# Nanobody design against a dUTPase-like domain-containing protein from the Terrabacteria group

Target sequence: MLIDYWLVGEGSQPPERHQGAALDLKARLPGKGWRLVWGFARIPTGVALRIPEDAVVRLTGRSGNFLRGILVHDGLIETEFNGQEVCALIYCPWPRLIRHGQRIAQMWALPIDRQAFRESASPPEGLPPAKNGFGSTGI

Starting nanobody, numbered sequentially along its chain: EVQLVESGGGLVQAGGSLRLSCAASGSISNAELAGWYRQAPGKQRVVVASIIDDGSTSYSNSVKGRFTISRDNAKNTVYLQMNSLKPEDTAVYYCWLLFPNDAFYWGQGTQVTVSS

In silico complex, binder last:
Amino acid sequence: MLIDYWLVGEGSQPPERHQGAALDLKARLPGKGWRLVWGFARIPTGVALRIPEDAVVRLTGRSGNFLRGILVHDGLIETEFNGQEVCALIYCPWPRLIRHGQRIAQMWALPIDRQAFRESASPPEGLPPAKNGFGSTGI
Amino acid sequence: EVQLVESGGGLVQAGGSLRLSCAASGSISNAELAGWYRQAPGKQRVVVASIIDDGSTSYSNSVKGRFTISRDNAKNTVYLQMNSLKPEDTAVYYCWLLFPNDAFYWGQGTQVTVSS
């Protein structure tokens, strides 16, 4: 499967591949400037996608940013968002400076099975016996 | 370790001006970001002004055009000039600094009260 991407918005920049399957997304900020984030923010990335029906794109944080207090909401981007600018939803527990062009998140594609879940009318047989909950709260 | 001490708060009539100062106990020349936030009783903090190391600034919509942040690296001091003050500007004002090694400092605050 292939995911088409293109640049949208003023100051948009191509995502970068370092190694592996993921692409680093860059913050797209007004006037190529900067933004203080303390709490929740939506950060545009300047990238739009066309995702085929047999794939999703996962958006995740970068581990170095997590340790520095830039927490990225894990997202699944599906066909219903095709053509819309990808945004990173972040939380910063204390003030963090976000600059235009900063690598703020990464994205990667996964094949999907749209039929992976079914409701069962009754519990399957052969399950292990239910455990008493006291063992985890004791010592 | 950097300690921050705010000063310049007080009681002022609506339409008046105040200049807040934030004196740092050490050099601020390598601070990546300096700013002011305010908190009124029972309300969440609001960042009102920020300035980065290249001198560019950002303001909340509620204070844009009325407040001006500046820094004087020689005096290790951050300023907030507040003009055209309104009763809704009444709060404790805190300065803060962020350094490149993620060191984050803030002061004990200074009270600003704007009477109608």
């Amino acid at each position: 499967m292939l995911i088409d991407y293109w640049l949208v918005g003023e100051g948009s920049q191509p995502p970068e591949r370092h190694q592996g399957a993921a692409l680093d997304l860059k913050a797209r900020l007004p006037g190529k400037g900067w933004r203080l984030v303390w709490g929740f923010a939506r950060i545009p990335t300047g990238v739009a996608l066309r995702i085929p029906e047999d794939a999703v794109v996962r958006l995740t944080g970068r581990s170095g940013n997590f340790l520095r207090g830039i927490l990225v909401h894990d997202g699944l981007i599906e066909t219903e968002f095709n053509g819309q600018e990808v945004c990173a939803l972040i939380y910063c527990p204390w003030p963090r400076l976000i600059r235009h062009g900063q690598r703020i998140a990464q994205m990667w594609a996964l094949p999907i099975d749209r039929q992976a879940f079914r409701e069962s009318a009754s519990p399957p047989e052969g399950l292990p016996p239910a455990k008493n909950g006291f063992g985890s709260t004791g010592i | 370790e950097v300690q921050l001490v705010e000063s310049g708060g007080g009681l002022v009539q609506a339409g008046g001006s105040l200049r807040l100062s934030c004196a740092a106990s050490g050099s601020i020349s390598n601070a990546e970001l300096a700013g002011w936030y305010r908190q009124a009783p029972g309300k969440q903090r609001v960042v009102v002004a920020s300035i980065i190391d290249d001198g560019s600034t950002s303001y909340s919509n509620s204070v844009k055009g009325r407040f001006t942040i500046s820094r004087d690296n020689a005096k290790n001091t951050v300023y907030l000039q507040m003009n055209s003050l309104k009763p809704e500007d009444t709060a404790v004002y805190y300065c803060w600094l962020l350094f490149p090694n993620d060191a984050f400092y803030w002061g004990q605050g200074t009270q600003v009260t704007v009477s109608s």

All structures and binding effects described here are predicted by computation, not measured in a laboratory.

## Step 1: S50D/I52V/L98N

The starting nanobody is the reference, the design to beat. It has no reliable placement on the target, so the partners of its S50 and I52 (CDR2) and L98 (CDR3) are unknown. Predicted affinity falls. The variant is also unplaced, leaving no contacts to explain why.

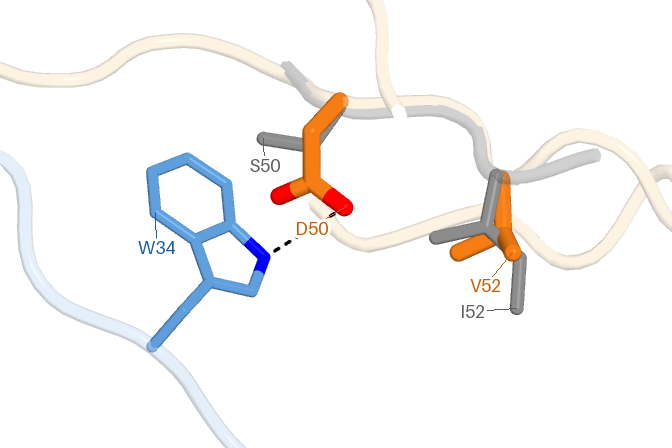
I52V and S50D near target W34, with the old binder laid onto the new pose, old side chains gray, new ones orange and target residues blue. These views use one predicted model apiece and draw its polar contacts as dashes; the discussion ignores those that don't recur across predictions.

## Step 2: I51L/I52V/D102F

Two conservative CDR2 replacements accompany an acid-to-aromatic swap in CDR3, all at positions without known partners. Predicted affinity holds about level. The binding mode stays uncertain, and the reference stands.

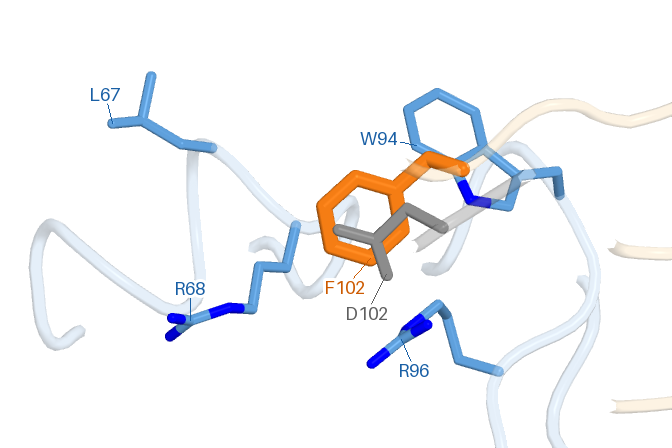
D102F with target L67, R68, W94 and R96.

## Step 3: S50L/F104V

Binder S50 becomes hydrophobic and F104 in CDR3 shrinks; neither has defined contacts. The pair lowers predicted affinity and is discarded, with no dependable pose to interpret.

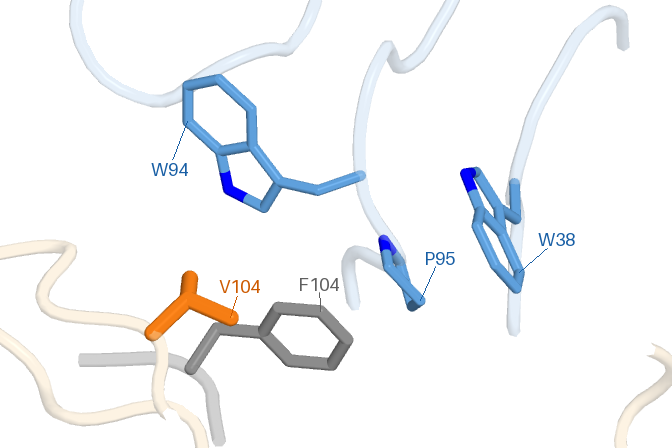
F104V with target W38, W94 and P95.

## Step 4: S56D/L98I

Binder S56 in CDR2 becomes acidic and L98 shifts its branch point, again with partners unknown. Predicted affinity is essentially unchanged. Docking remains unresolved, and neither replacement is kept.

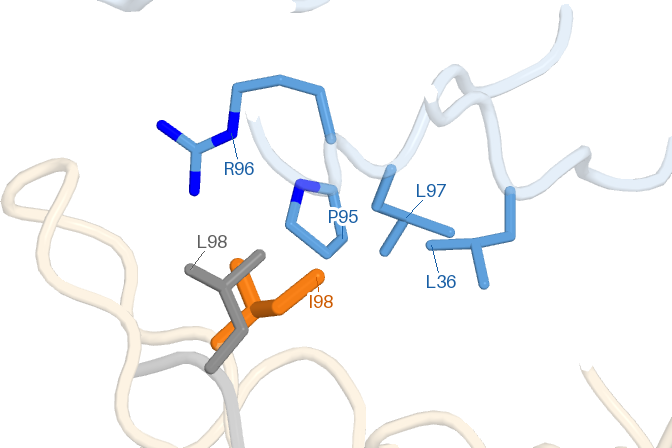
L98I with target L36, P95, R96 and L97.

## Step 5: L33F/S56Y

Aromatic rings replace binder L33 in CDR1 and S56, whose contacts are undefined. Predicted affinity falls. No trustworthy pose emerges to explain it, so the starting design remains the reference.

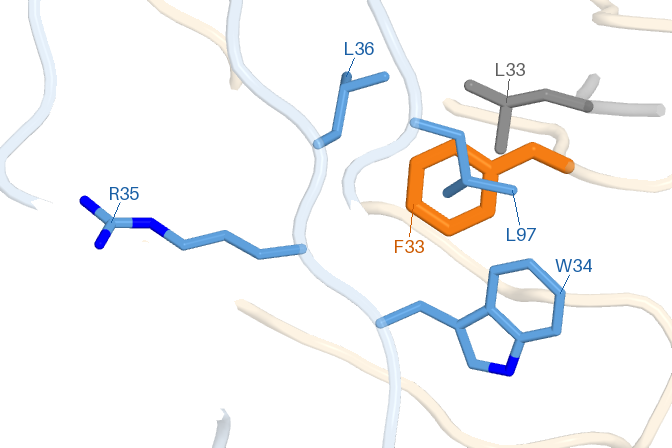
L33F with target W34, R35, L36 and L97.

## Step 6: S50L/S56E/P100Y

Both CDR2 serines change, along with P100 in CDR3; none has an established partner. Predicted affinity rises, and the variant becomes the reference.

A defined interface appears. Binder L50 rests against W34 and L36 on a target strand, while binder E56 lies against that same tryptophan and hydrogen-bonds to it. Binder Y100 finds no lasting partner. Leucine plausibly suits this nonpolar patch, and glutamate can accept a hydrogen bond from an indole. No single replacement can take the credit, and S50L did not suffice alongside F104V in step 3.

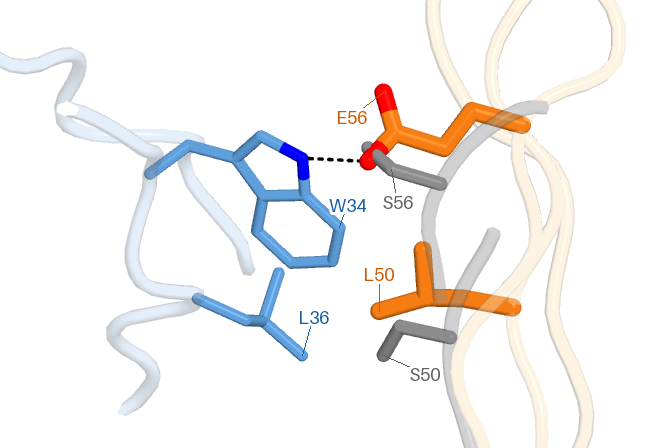
S50L and S56E with target W34 and L36.

## Step 7: N30D/F104V

Binder N30 in CDR1 has no persistent contact, whereas F104 sits against the target's loop residues W38, W94 and P95. Predicted affinity falls sharply, and the pair is rejected. The pose becomes unreliable. Losing the ring may matter in this background, but the added CDR1 charge could also be responsible.

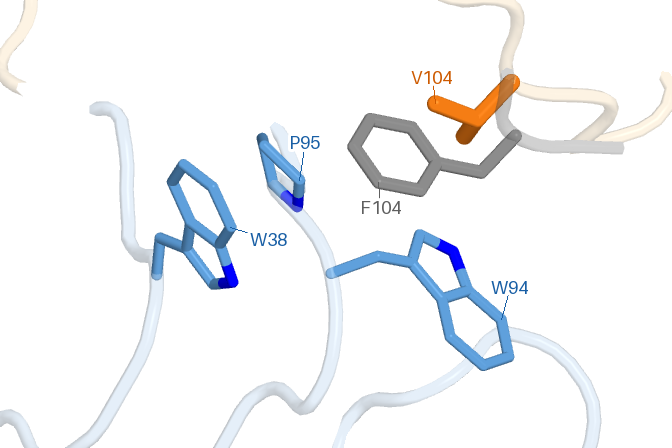
F104V with target W38, W94 and P95.

## Step 8: D102E/F104L

Binder D102 forms salt bridges with target R68, in a helix, and R96, in a strand; F104 contacts target W38, W94 and P95. These replacements bring a large fall in predicted affinity and are dropped. The nanobody no longer docks convincingly. The extra methylene may misplace the carboxylate, or leucine may fit poorly against the target's rings.

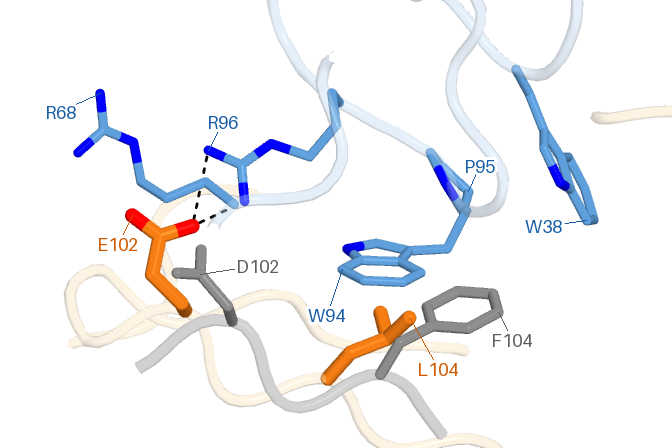
D102E and F104L with target W38, R68, W94, P95 and R96.

## Step 9: S58D/N101D

Binder S58 in CDR2 touches target W34, while N101 in CDR3 has no stable partner. With both made acidic, predicted affinity rises, giving a new reference.

Binder D58 keeps the tryptophan contact and adds a salt bridge to K32 in a target loop. D101 remains unengaged. The new charge pair is the likeliest explanation, although the replacements are not tested separately.

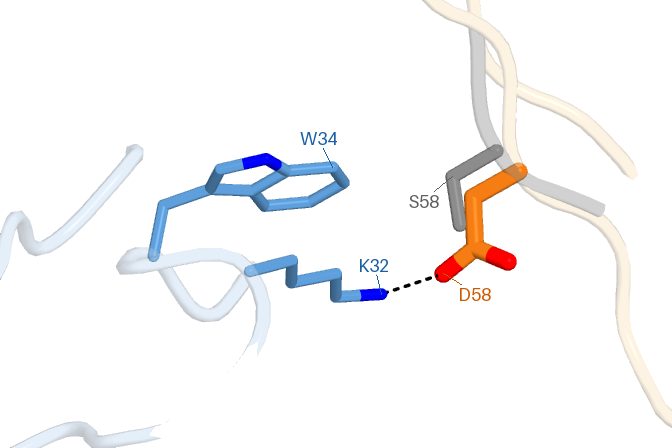
S58D with target K32 and W34.

## Step 10: E56G/F104E

Binder E56 supplies a hydrogen bond and surface contact to target W34, and F104 meets target W38, W94 and P95. Predicted affinity falls steeply, so the reference stays. No credible pose survives. Glycine removes a side chain from one patch while glutamate brings charge to a largely nonpolar one, and either could be costly.

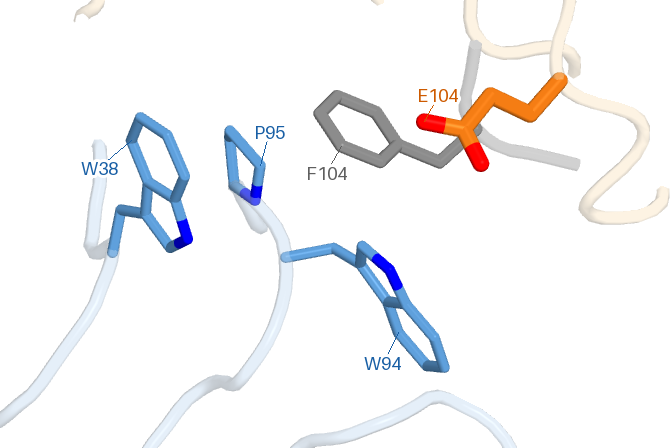
F104E with target W38, W94 and P95.

## Step 11: L33A/F104V

Binder L33 leans on target L97, and F104 on target W38, W94 and P95. Shrinking both raises predicted affinity, and this design takes over as the reference.

Binder A33 makes no steady contact, and V104 only grazes target W94, P95 and R96. Elsewhere, binder E32 now reaches target L97, and binder D53 forms a salt bridge with target R99. Binder D102 exchanges its salt bridge to target R96 for a backbone hydrogen bond. The smaller side chains may let the nanobody settle differently. Since F104V was part of the losses in steps 3 and 7, any benefit seems to depend on its surroundings.

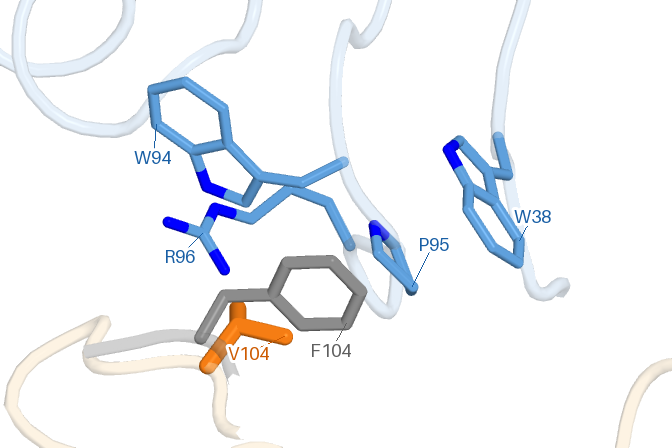
F104V with target W38, W94, P95 and R96.

## Step 12: L50R/D102E

Binder L50 covers target W34 and L36, while D102 pairs with target R68 and makes a backbone hydrogen bond to target R96. The result is a large fall in predicted affinity, and neither replacement is retained. The placement is again uncertain. Arginine probably suits the hydrophobic patch poorly. D102E has now featured in two large losses, though never alone.

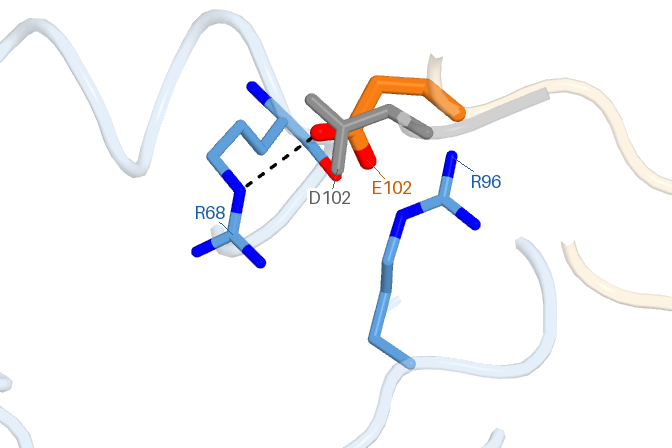
D102E with target R68 and R96.

## Step 13: E32Y/V104F

Binder E32 in CDR1 touches target L97 and forms a salt bridge with target R99; V104 brushes target W94, P95 and R96. Predicted affinity falls, leaving the reference in place.

Binder Y32 keeps the leucine contact but cannot form the salt bridge. F104 regains target W38, W94 and P95, yet binder W96 loses target P95, and binder W106 loses target W38 and P95. The restored ring may crowd out these tryptophans, adding to the cost of the missing charge.

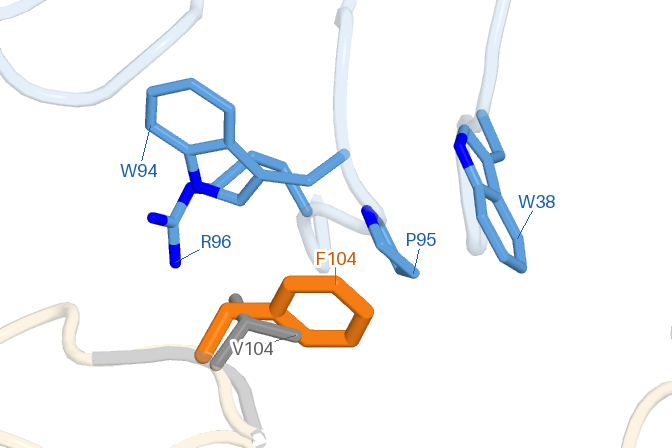
V104F with target W38, W94, P95 and R96.

## Step 14: W96R/V104L

Binder W96 in CDR3 nestles against target L36 and P95, and V104 lightly touches target W94, P95 and R96. Predicted affinity falls a long way, and the variant is set aside. It lacks a dependable pose. Trading a broad hydrophobic ring for a positive charge is a plausible cause, though the larger leucine may contribute.

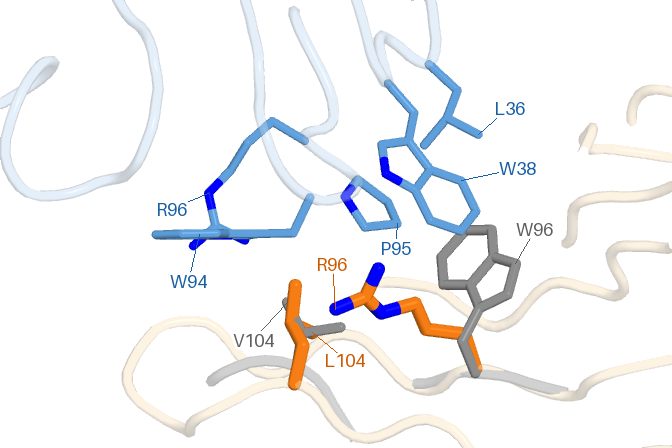
W96R and V104L with target L36, W38, W94, P95 and R96, the variant laid onto the earlier design's pose.

## Step 15: E56S/V104F

Binder E56 touches and hydrogen-bonds to target W34, while V104 skims target W94, P95 and R96. Restoring both starting residues lowers predicted affinity, so the reference holds.

Binder S56 still touches the tryptophan but loses the hydrogen bond. F104 recovers its former partners, and binder D102 gains contact with target R96. However, binder W96 and W106 lose the same contacts as in step 13. That repetition supports competition for space, although the missing hydrogen bond may also count.

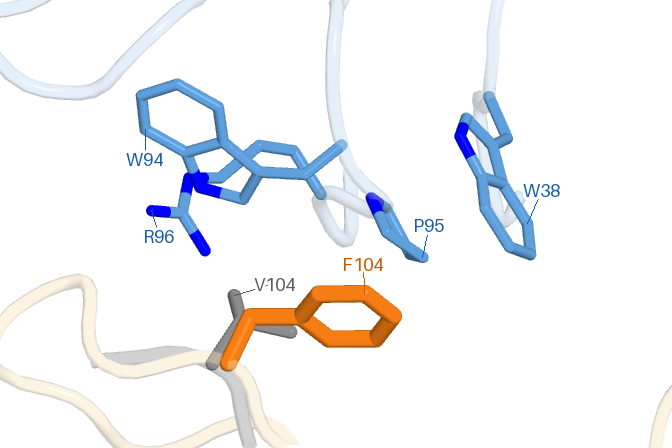
V104F with target W38, W94, P95 and R96.

## Step 16: A31V/D54S

Neither binder A31 in CDR1 nor D54 in CDR2 consistently touches the target. Predicted affinity rises, and both replacements are carried forward. V31 and S54 also lack steady partners, so the contacts do not explain the gain.

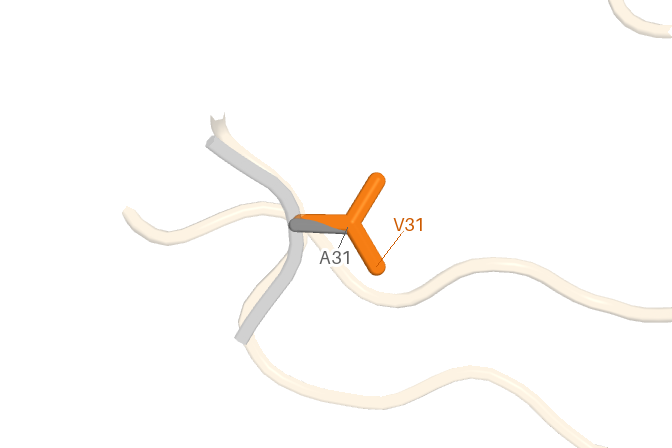
A31V, with no target residue close enough to be drawn.

## What the predictions favor

The best design comes from step 16 and carries A31V/L33A/S50L/D54S/S56E/S58D/P100Y/N101D/F104V. Its predicted affinity is far above that of the start, and its interface is modelled with moderate confidence.

Final nanobody: EVQLVESGGGLVQAGGSLRLSCAASGSISNVEAAGWYRQAPGKQRVVVALIIDSGETDYSNSVKGRFTISRDNAKNTVYLQMNSLKPEDTAVYYCWLLFYDDAVYWGQGTQVTVSS

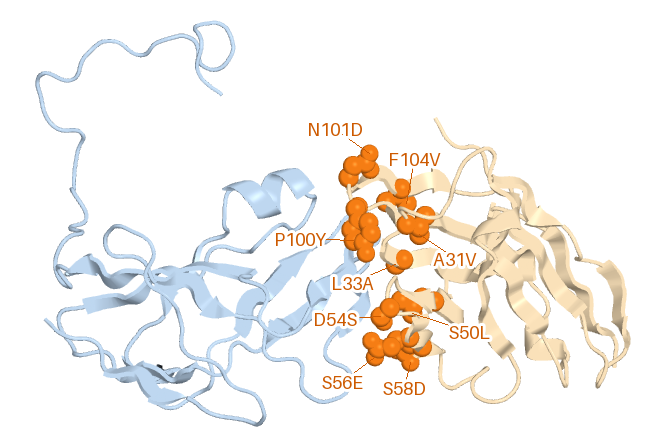
The whole final complex, with the target pale blue, the binder pale orange and side chains that differ from the start as orange spheres.

The predictions favor hydrophobic cover for the target's exposed nonpolar residues. Binder L50 and I52 share target W34 and extend to target L36 and L97, respectively. Binder W96 spans target L36 and P95, and binder L98 lies against target R96. The nanobody's framework also takes part, with Y37, R45, V47 and W106 gathered around target W38.

Around this core, the models favor acidic side chains. Binder D58 pairs with target K32, binder E32 and D53 with target R99, and binder D102 with target R68, while binder E56 hydrogen-bonds to target W34. Alongside binder A33, a small valine at 104 appears to leave room for the neighboring tryptophans.

The predictions argue against arginine at binder 50 or 96, lengthening D102, removing the acid at 32 or 56, and placing leucine or glutamate at 104. They also disfavor restoring F104 once A33 is present. Each caution rests on combined replacements, so the individual effects remain inferences.